# Mutating a nanobody against a Streptomyces TetR family protein

The target is a TetR family transcriptional regulator C-terminal domain-containing protein from an unclassified Streptomyces.

Target sequence: MFYGTLDAEAPDPLRLFQLMVDHAEFNVTQPGLAQMYALLAAEACNEEHPAHAYFRDRYDRVVGFIERCLRHGVANGALRQGIDCNAVAREILAVSDGFQLQWGLSGGHWDMPGALRGYLDRLARTLTTDGRGLAVDS

The binder is a nanobody (VHH) of 118 residues.

Starting sequence: EVQLVESGGGLVQPGGSLRLSCAASDYTSDFFIMGWYRQAPGKGREFVAAILGGRVTNYADSVKGRFTISRDNSKNTVYLQMNSLRAEDTAVYYCAALRDGYVPAAYWGQGTQVTVSS

Residues are numbered sequentially along each chain, not by an antibody scheme. All structures here are models, and every effect on binding is predicted from them rather than measured.

The site is mostly helical. The binder's CDR3 loop reaches target L6, L16, H23 and F65, and forms salt bridges with target R58 and R61. CDR1 and CDR2 meet around target Y54, while framework residues help cover target L33 and M36. Each trial mutates the best design so far, called the parent, and is compared with it.

## 1. V103L

The V103L variant is predicted to engage the target about as strongly as the parent does. In CDR3, binder V103 rests against target H23. Leucine, one carbon larger, keeps that contact and also reaches target M20. The added nonpolar contact brings no clear benefit, so valine stays.

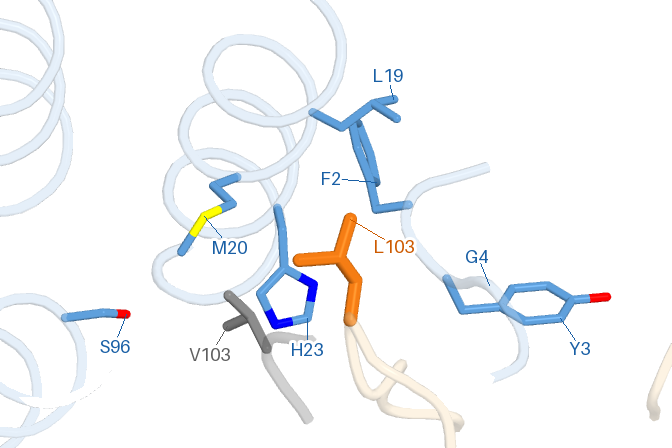
V103L near target M20 and H23, with the old side chain in gray, the new one in orange and target residues in blue. Here and below, any dashes link polar atoms that lie close in one sampled model; some don't hold up in repeat predictions, and the text doesn't count them.

## 2. F32W and G101W

In silico, the affinity of the F32W and G101W variant declines relative to the parent. Binder F32, in CDR1, lies against target Y37, Y54 and R58, and the backbone of binder G101, in CDR3, hydrogen-bonds to that same arginine. The variant cannot be placed reliably on the target. Two bulky indole rings may crowd this region, but neither can be blamed individually. Both are discarded.

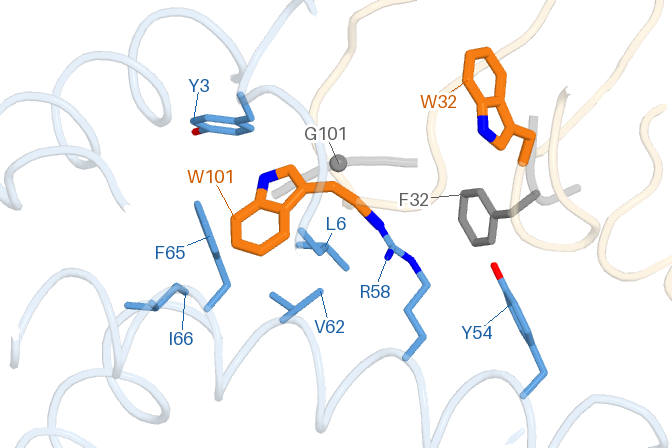
F32W and G101W, with target Y54, R58, V62 and F65.

## 3. G101I and V103R

After G101I and V103R, the modelled interface is plausibly less stable. In the parent, these CDR3 positions contact target R58 and H23, respectively; their new contacts are uncertain. Isoleucine restricts a backbone that glycine leaves flexible, and arginine puts a long, charged chain in place of a small nonpolar one. Either could be costly, and the parent stands.

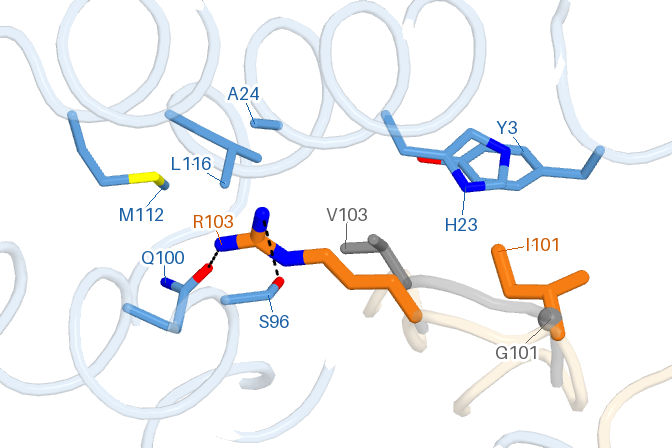
G101I and V103R, with target Y3, H23, A24 and Q100.

## 4. Y102F

In the model, Y102F renders the binder no more or less sticky toward the target. The CDR3 tyrosine touches target L6, L16, H23 and F65. Phenylalanine exchanges the histidine contact for target Y3 and M20, and nearby binder R99 and V103 pick up contacts too. The hydroxyl appears dispensable in this largely hydrophobic pocket, but removing it offers no advantage, so the mutation is not kept.

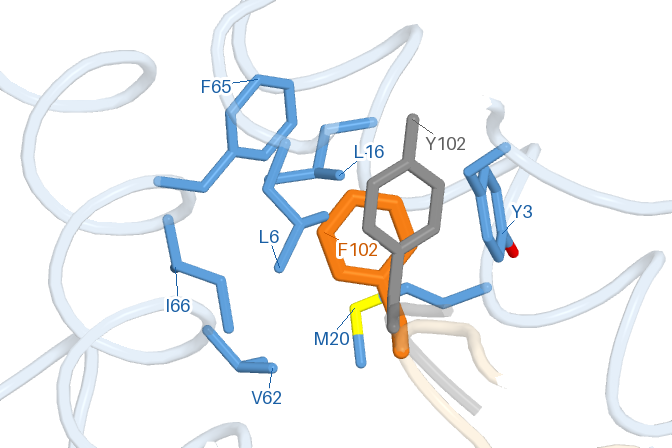
Y102F among target Y3, L6, L16, M20 and F65.

## 5. L98N and D100L

With L98N and D100L, the binder is expected to engage the target less strongly than the parent does. In CDR3, L98 covers target L33, M36 and Y37, while binder D100 pairs with target R58 and R61. The mutations put a polar amide by a greasy patch and remove the charge facing two arginines. Either mismatch might matter, though there is no dependable structure to consult. Neither mutation is retained.

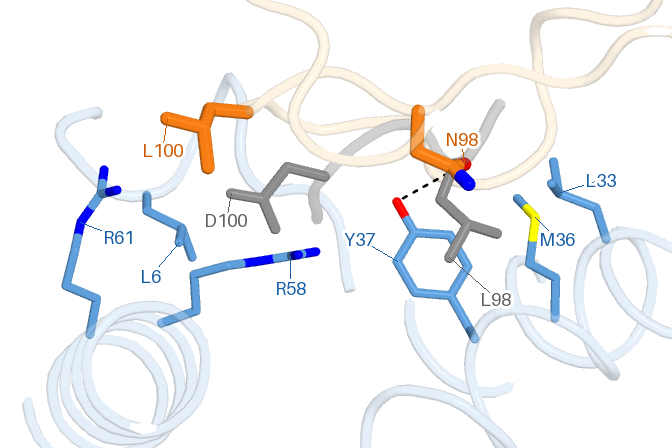
L98N and D100L, with target L33, M36, Y37, R58 and R61.

## 6. Y102P

The computed affinity of the Y102P variant improves over the parent. Of the tyrosine's partners, proline keeps only target F65, but it now nestles against target Y3, M20, V62 and I66, and its backbone hydrogen-bonds to target S96. Elsewhere, binder F32 gains a backbone hydrogen bond to target Y54, and binder R99 and V103 reach target F2 and A24, respectively. Binder L52 loses touch with target A51.

Proline's compact, nonpolar ring also constrains the backbone, so it may hold CDR3 in a shape that suits the pocket. The Y102P variant becomes the parent.

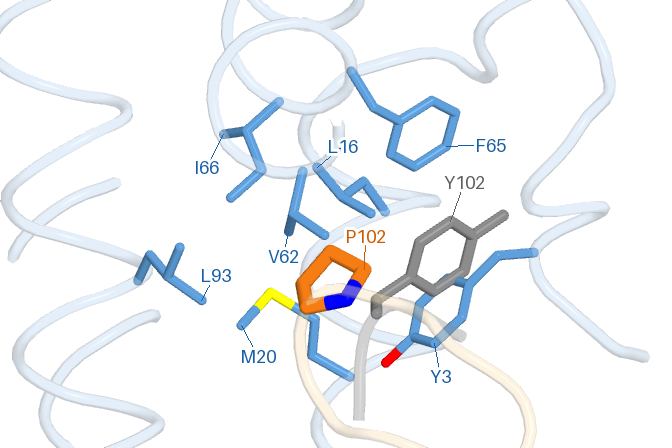
Y102P among target Y3, M20, V62, F65 and I66.

## 7. A106L

The predicted interface after A106L is plausibly as stable as before. Binder A106, in CDR3, touches target L33 and makes a backbone hydrogen bond to target N27. Leucine preserves both and adds target Q30. However, binder W108 loses target L33, and binder F32 loses its hydrogen bond to target Y54. The gain and losses may cancel, and alanine stays.

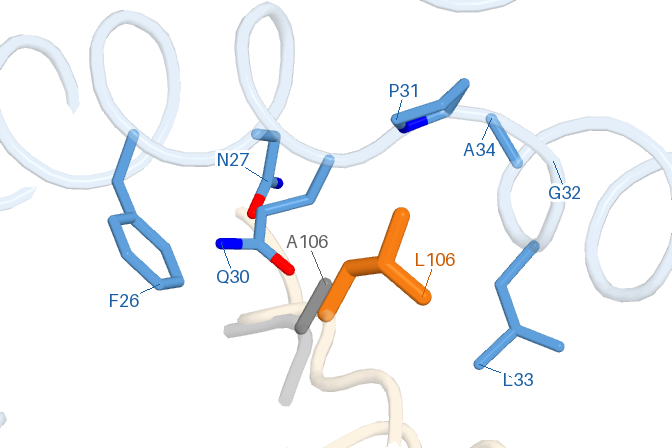
A106L beside target N27, Q30 and L33.

## 8. P102R

P102R is predicted to render the binder far less sticky toward the target. The parent's proline sits among target Y3, M20, V62, F65 and I66, and no trustworthy placement emerges for arginine. A likely difficulty is burying a long, charged side chain among neighbours that cannot compensate for its lost water. Proline is retained.

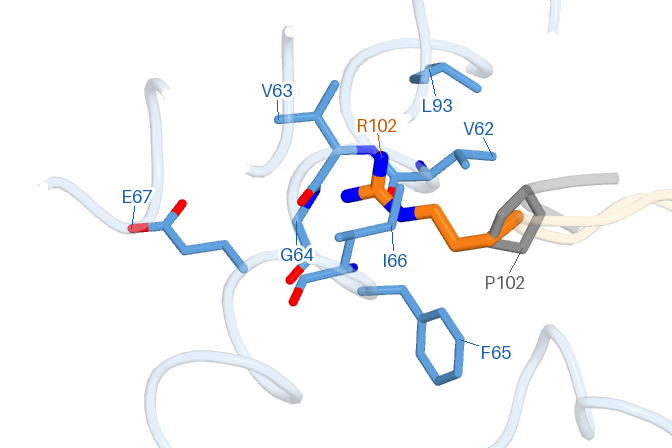
P102R, laid onto the parent's pose, with target V62, F65, I66 and L93.

## 9. L98V and D100G

In the model, the L98V and D100G variant engages the target about as strongly as the parent. Valine only grazes target M36, where leucine also covers target L33 and Y37. Glycine gives up the salt bridges and just brushes target Y3 and R58. Meanwhile, binder G53 gains a backbone hydrogen bond to target Y54, and binder W108 meets target G32.

These gains may compensate, or the salt bridges may be worth less than they look. The parent is unchanged.

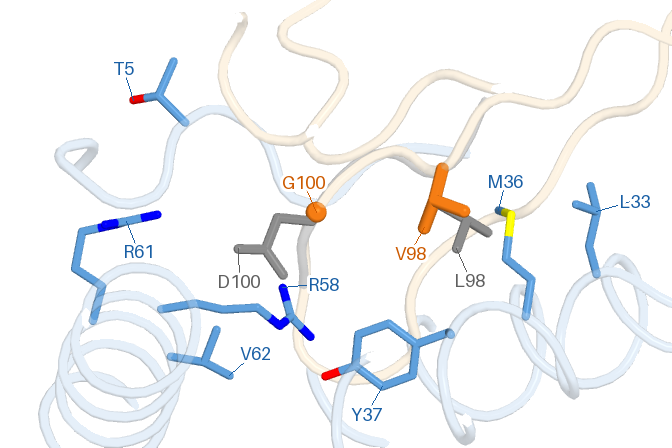
L98V and D100G, with target L33, M36, Y37, R58 and R61.

## 10. P102N

In silico, the P102N variant's affinity falls far below the parent's. Proline's nonpolar contacts give way to an arrangement too uncertain to interpret. Asparagine is fairly small and uncharged, so bulk and charge cannot explain both this result and that of arginine. Polarity in a hydrophobic pocket, together with lost rigidity, could explain both. Proline stays.

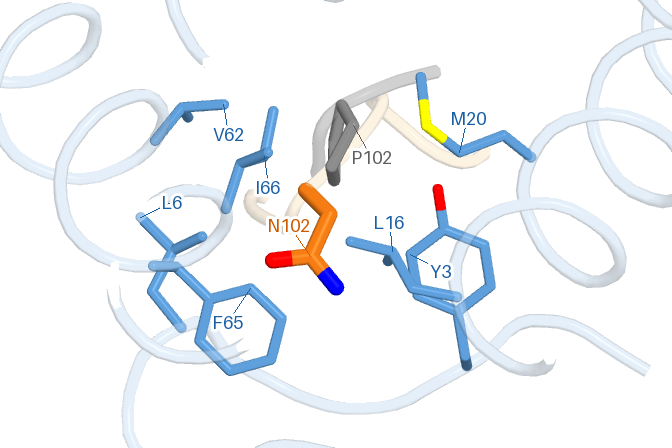
P102N among target Y3, M20, V62, F65 and I66.

## 11. F32M

F32M leaves the modelled interface plausibly as stable as before. In the parent, binder F32 lies against target Y37 and Y54, with a backbone hydrogen bond to the latter. Methionine touches both and target R58, but lacks that bond. Target M36 also trades binder L98 for binder F47. A flexible nonpolar chain seems able to stand in for the ring, but the mutation is not carried forward.

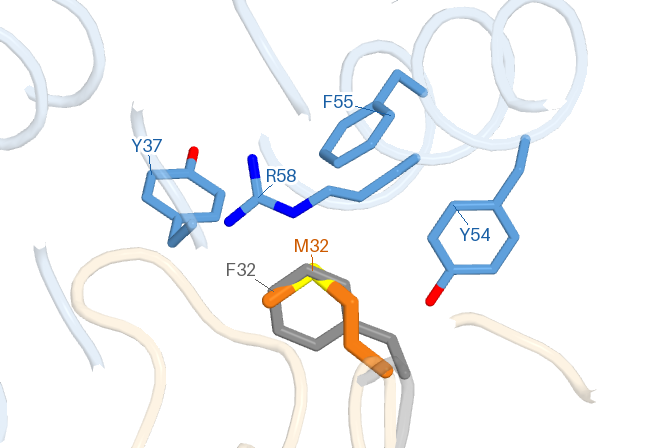
F32M beside target Y37, Y54, F55 and R58.

## 12. G53R

By prediction, G53R makes the binder neither more nor less sticky. In CDR2, glycine hardly reaches target Y54, whereas arginine lies against it. Binder F32 loses its hydrogen bond to the same tyrosine, possibly offsetting the new contact. The position appears to have room for a large side chain, but glycine remains.

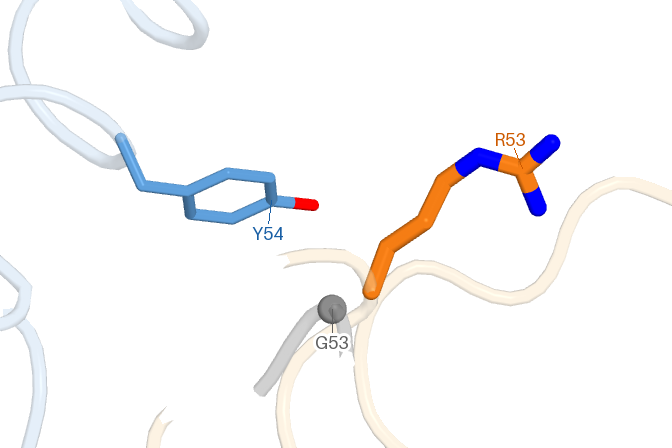
G53R next to target Y54.

## 13. P102G

The P102G variant is expected to engage the target less strongly than the parent does. Glycine keeps the backbone hydrogen bond to target S96 but loses all of proline's packing in the pocket. Binder V103 gains a backbone hydrogen bond to target H23, and binder F47 replaces L98 against target M36.

The bond to target S96 thus seems insufficient without the ring's packing or rigidity. Glycine costs less than arginine or asparagine, perhaps because it brings no polar side chain into the pocket. Proline is kept.

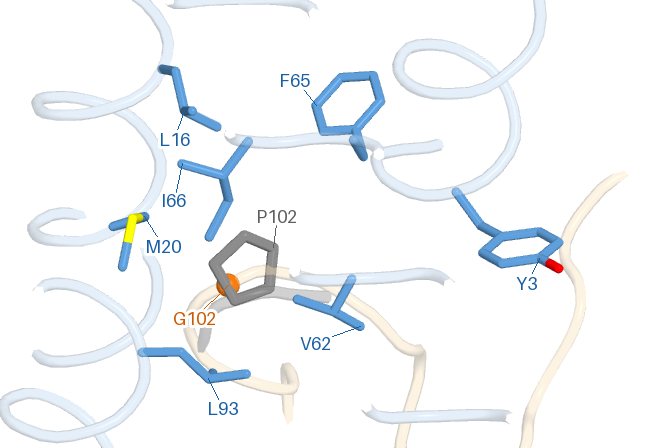
P102G among target Y3, M20, V62, F65 and I66.

## 14. L52F

In silico, the L52F variant's affinity improves over the parent. Binder L52, in CDR2, contacts target Y54 and F55. Phenylalanine keeps both and extends to target A51, restoring a contact lost with Y102P. Its broad, flat ring probably fills this aromatic patch more completely. L52F joins Y102P in the new parent.

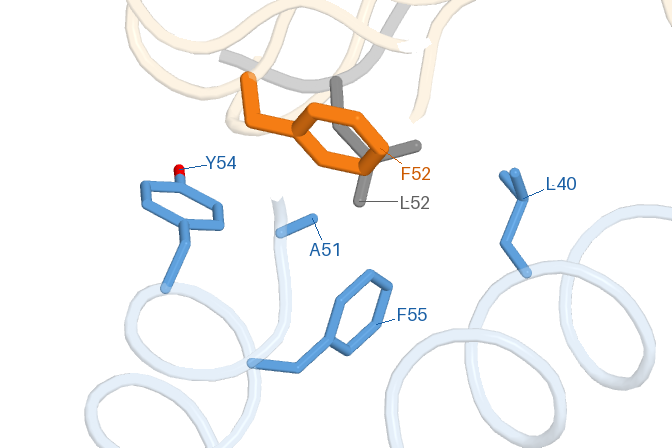
L52F with target L40, A51, Y54 and F55.

## 15. F32Y and D100F

With F32Y and D100F, the computed interface is plausibly less stable. Binder Y32 keeps the backbone hydrogen bond to target Y54 but loses phenylalanine's packing against target Y54 and R58. Binder F100 gives up the salt bridges and target L6, settling instead against target Y37, Y54, F55 and R58. Binder L98 also gains target Y37.

The two rings may be competing for one surface, although their effects cannot be separated. Both mutations are dropped.

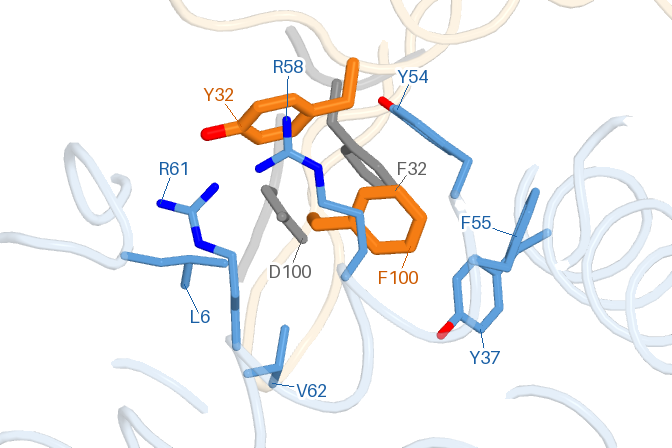
F32Y and D100F, with target Y37, Y54, F55, R58 and R61.

## 16. R99S

In the model, R99S leaves the binder about as sticky as the parent. The CDR3 arginine leans on target F2, while the shorter serine finds no lasting partner. Binder G53 gains a backbone hydrogen bond to target Y54, and binder L98 reaches target Y37. The arginine's contact appears minor or replaceable, and the parent stands.

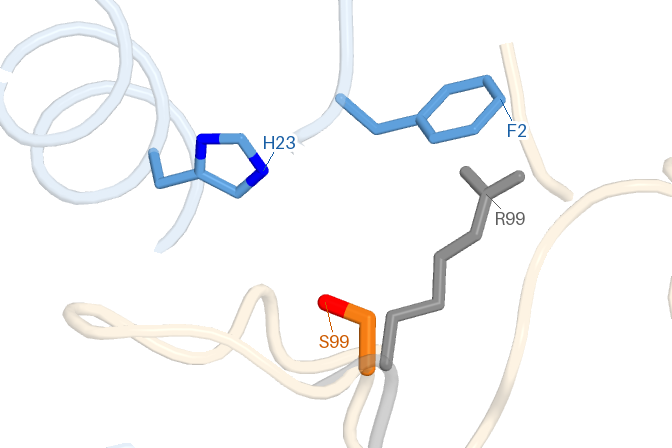
R99S near target F2 and H23.

## 17. L98M

The L98M variant is predicted to hold the target about as strongly as the parent does. Leucine here touches target M36; methionine instead meets target L33 and Y37, and binder D100 adds packing against target R58. Similar nonpolar side chains seem to cover different parts of this patch to similar effect. Leucine stays.

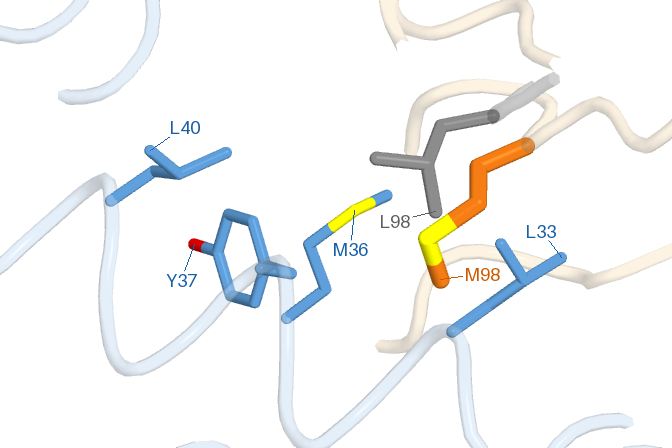
L98M with target L33, M36, Y37 and L40.

## 18. V56I and G101T

With V56I and G101T, computed affinity improves over the parent. In CDR2, isoleucine keeps valine's contacts with target P50 and A51 and adds target Y54. In CDR3, threonine preserves the backbone hydrogen bond to target R58 and adds contacts with target F2 and H23. Binder L98 gains target Y37. In exchange, binder R99 loses target F2, binder P102 loses target I66, and binder V103 loses a backbone hydrogen bond to target Y3.

Both modest enlargements may fill spare room, but neither is tested alone, so the credit belongs to the pair. Both are carried forward.

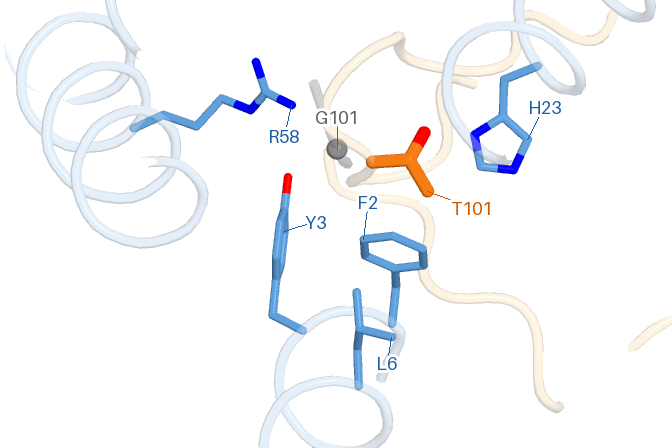
G101T with target F2, Y3, H23 and R58.

## The resulting design

The best design carries L52F, V56I, G101T and Y102P. It is predicted to bind far better than the starting nanobody, with moderate confidence in the modelled interface.

Final sequence: EVQLVESGGGLVQPGGSLRLSCAASDYTSDFFIMGWYRQAPGKGREFVAAIFGGRITNYADSVKGRFTISRDNSKNTVYLQMNSLRAEDTAVYYCAALRDTPVPAAYWGQGTQVTVSS

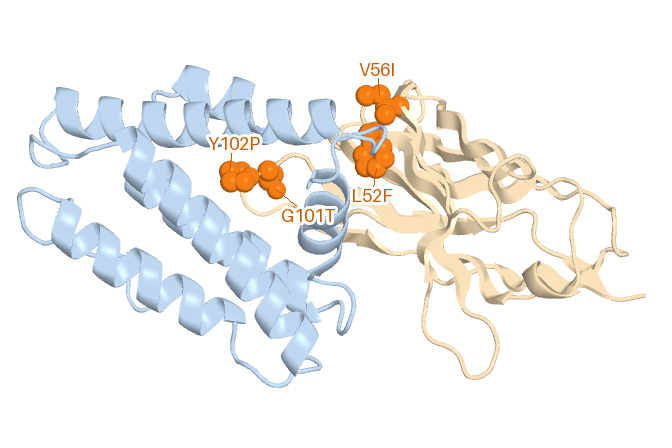
The whole final complex, with the target in pale blue, the binder in pale orange and side chains that differ from the start as orange spheres.

## What this target wants from a binder

The predictions favor proline at binder position 102, facing the hydrophobic pocket around target Y3, M20 and V62. Aromatic rings and glycine do less well there. They also favor nonpolar coverage of target P50, A51, Y54 and F55, with phenylalanine at binder position 52 and isoleucine at 56, the latter supported only together with threonine at 101.

Binder position 32 accepts phenylalanine or methionine against target Y37 and Y54, and binder position 98 accepts leucine or methionine nearby. The CDR3 backbone supplies hydrogen bonds to target N27 and R58. Binder D100 complements that arginine, although its charge can be lost without clear cost when D100G accompanies L98V.

Above all, the predictions argue against arginine or asparagine at binder position 102. With less certainty, because these mutations come only in pairs, they also disfavor large hydrophobic residues at binder positions 100 and 101, tryptophan or tyrosine at 32, asparagine at 98 and arginine at 103.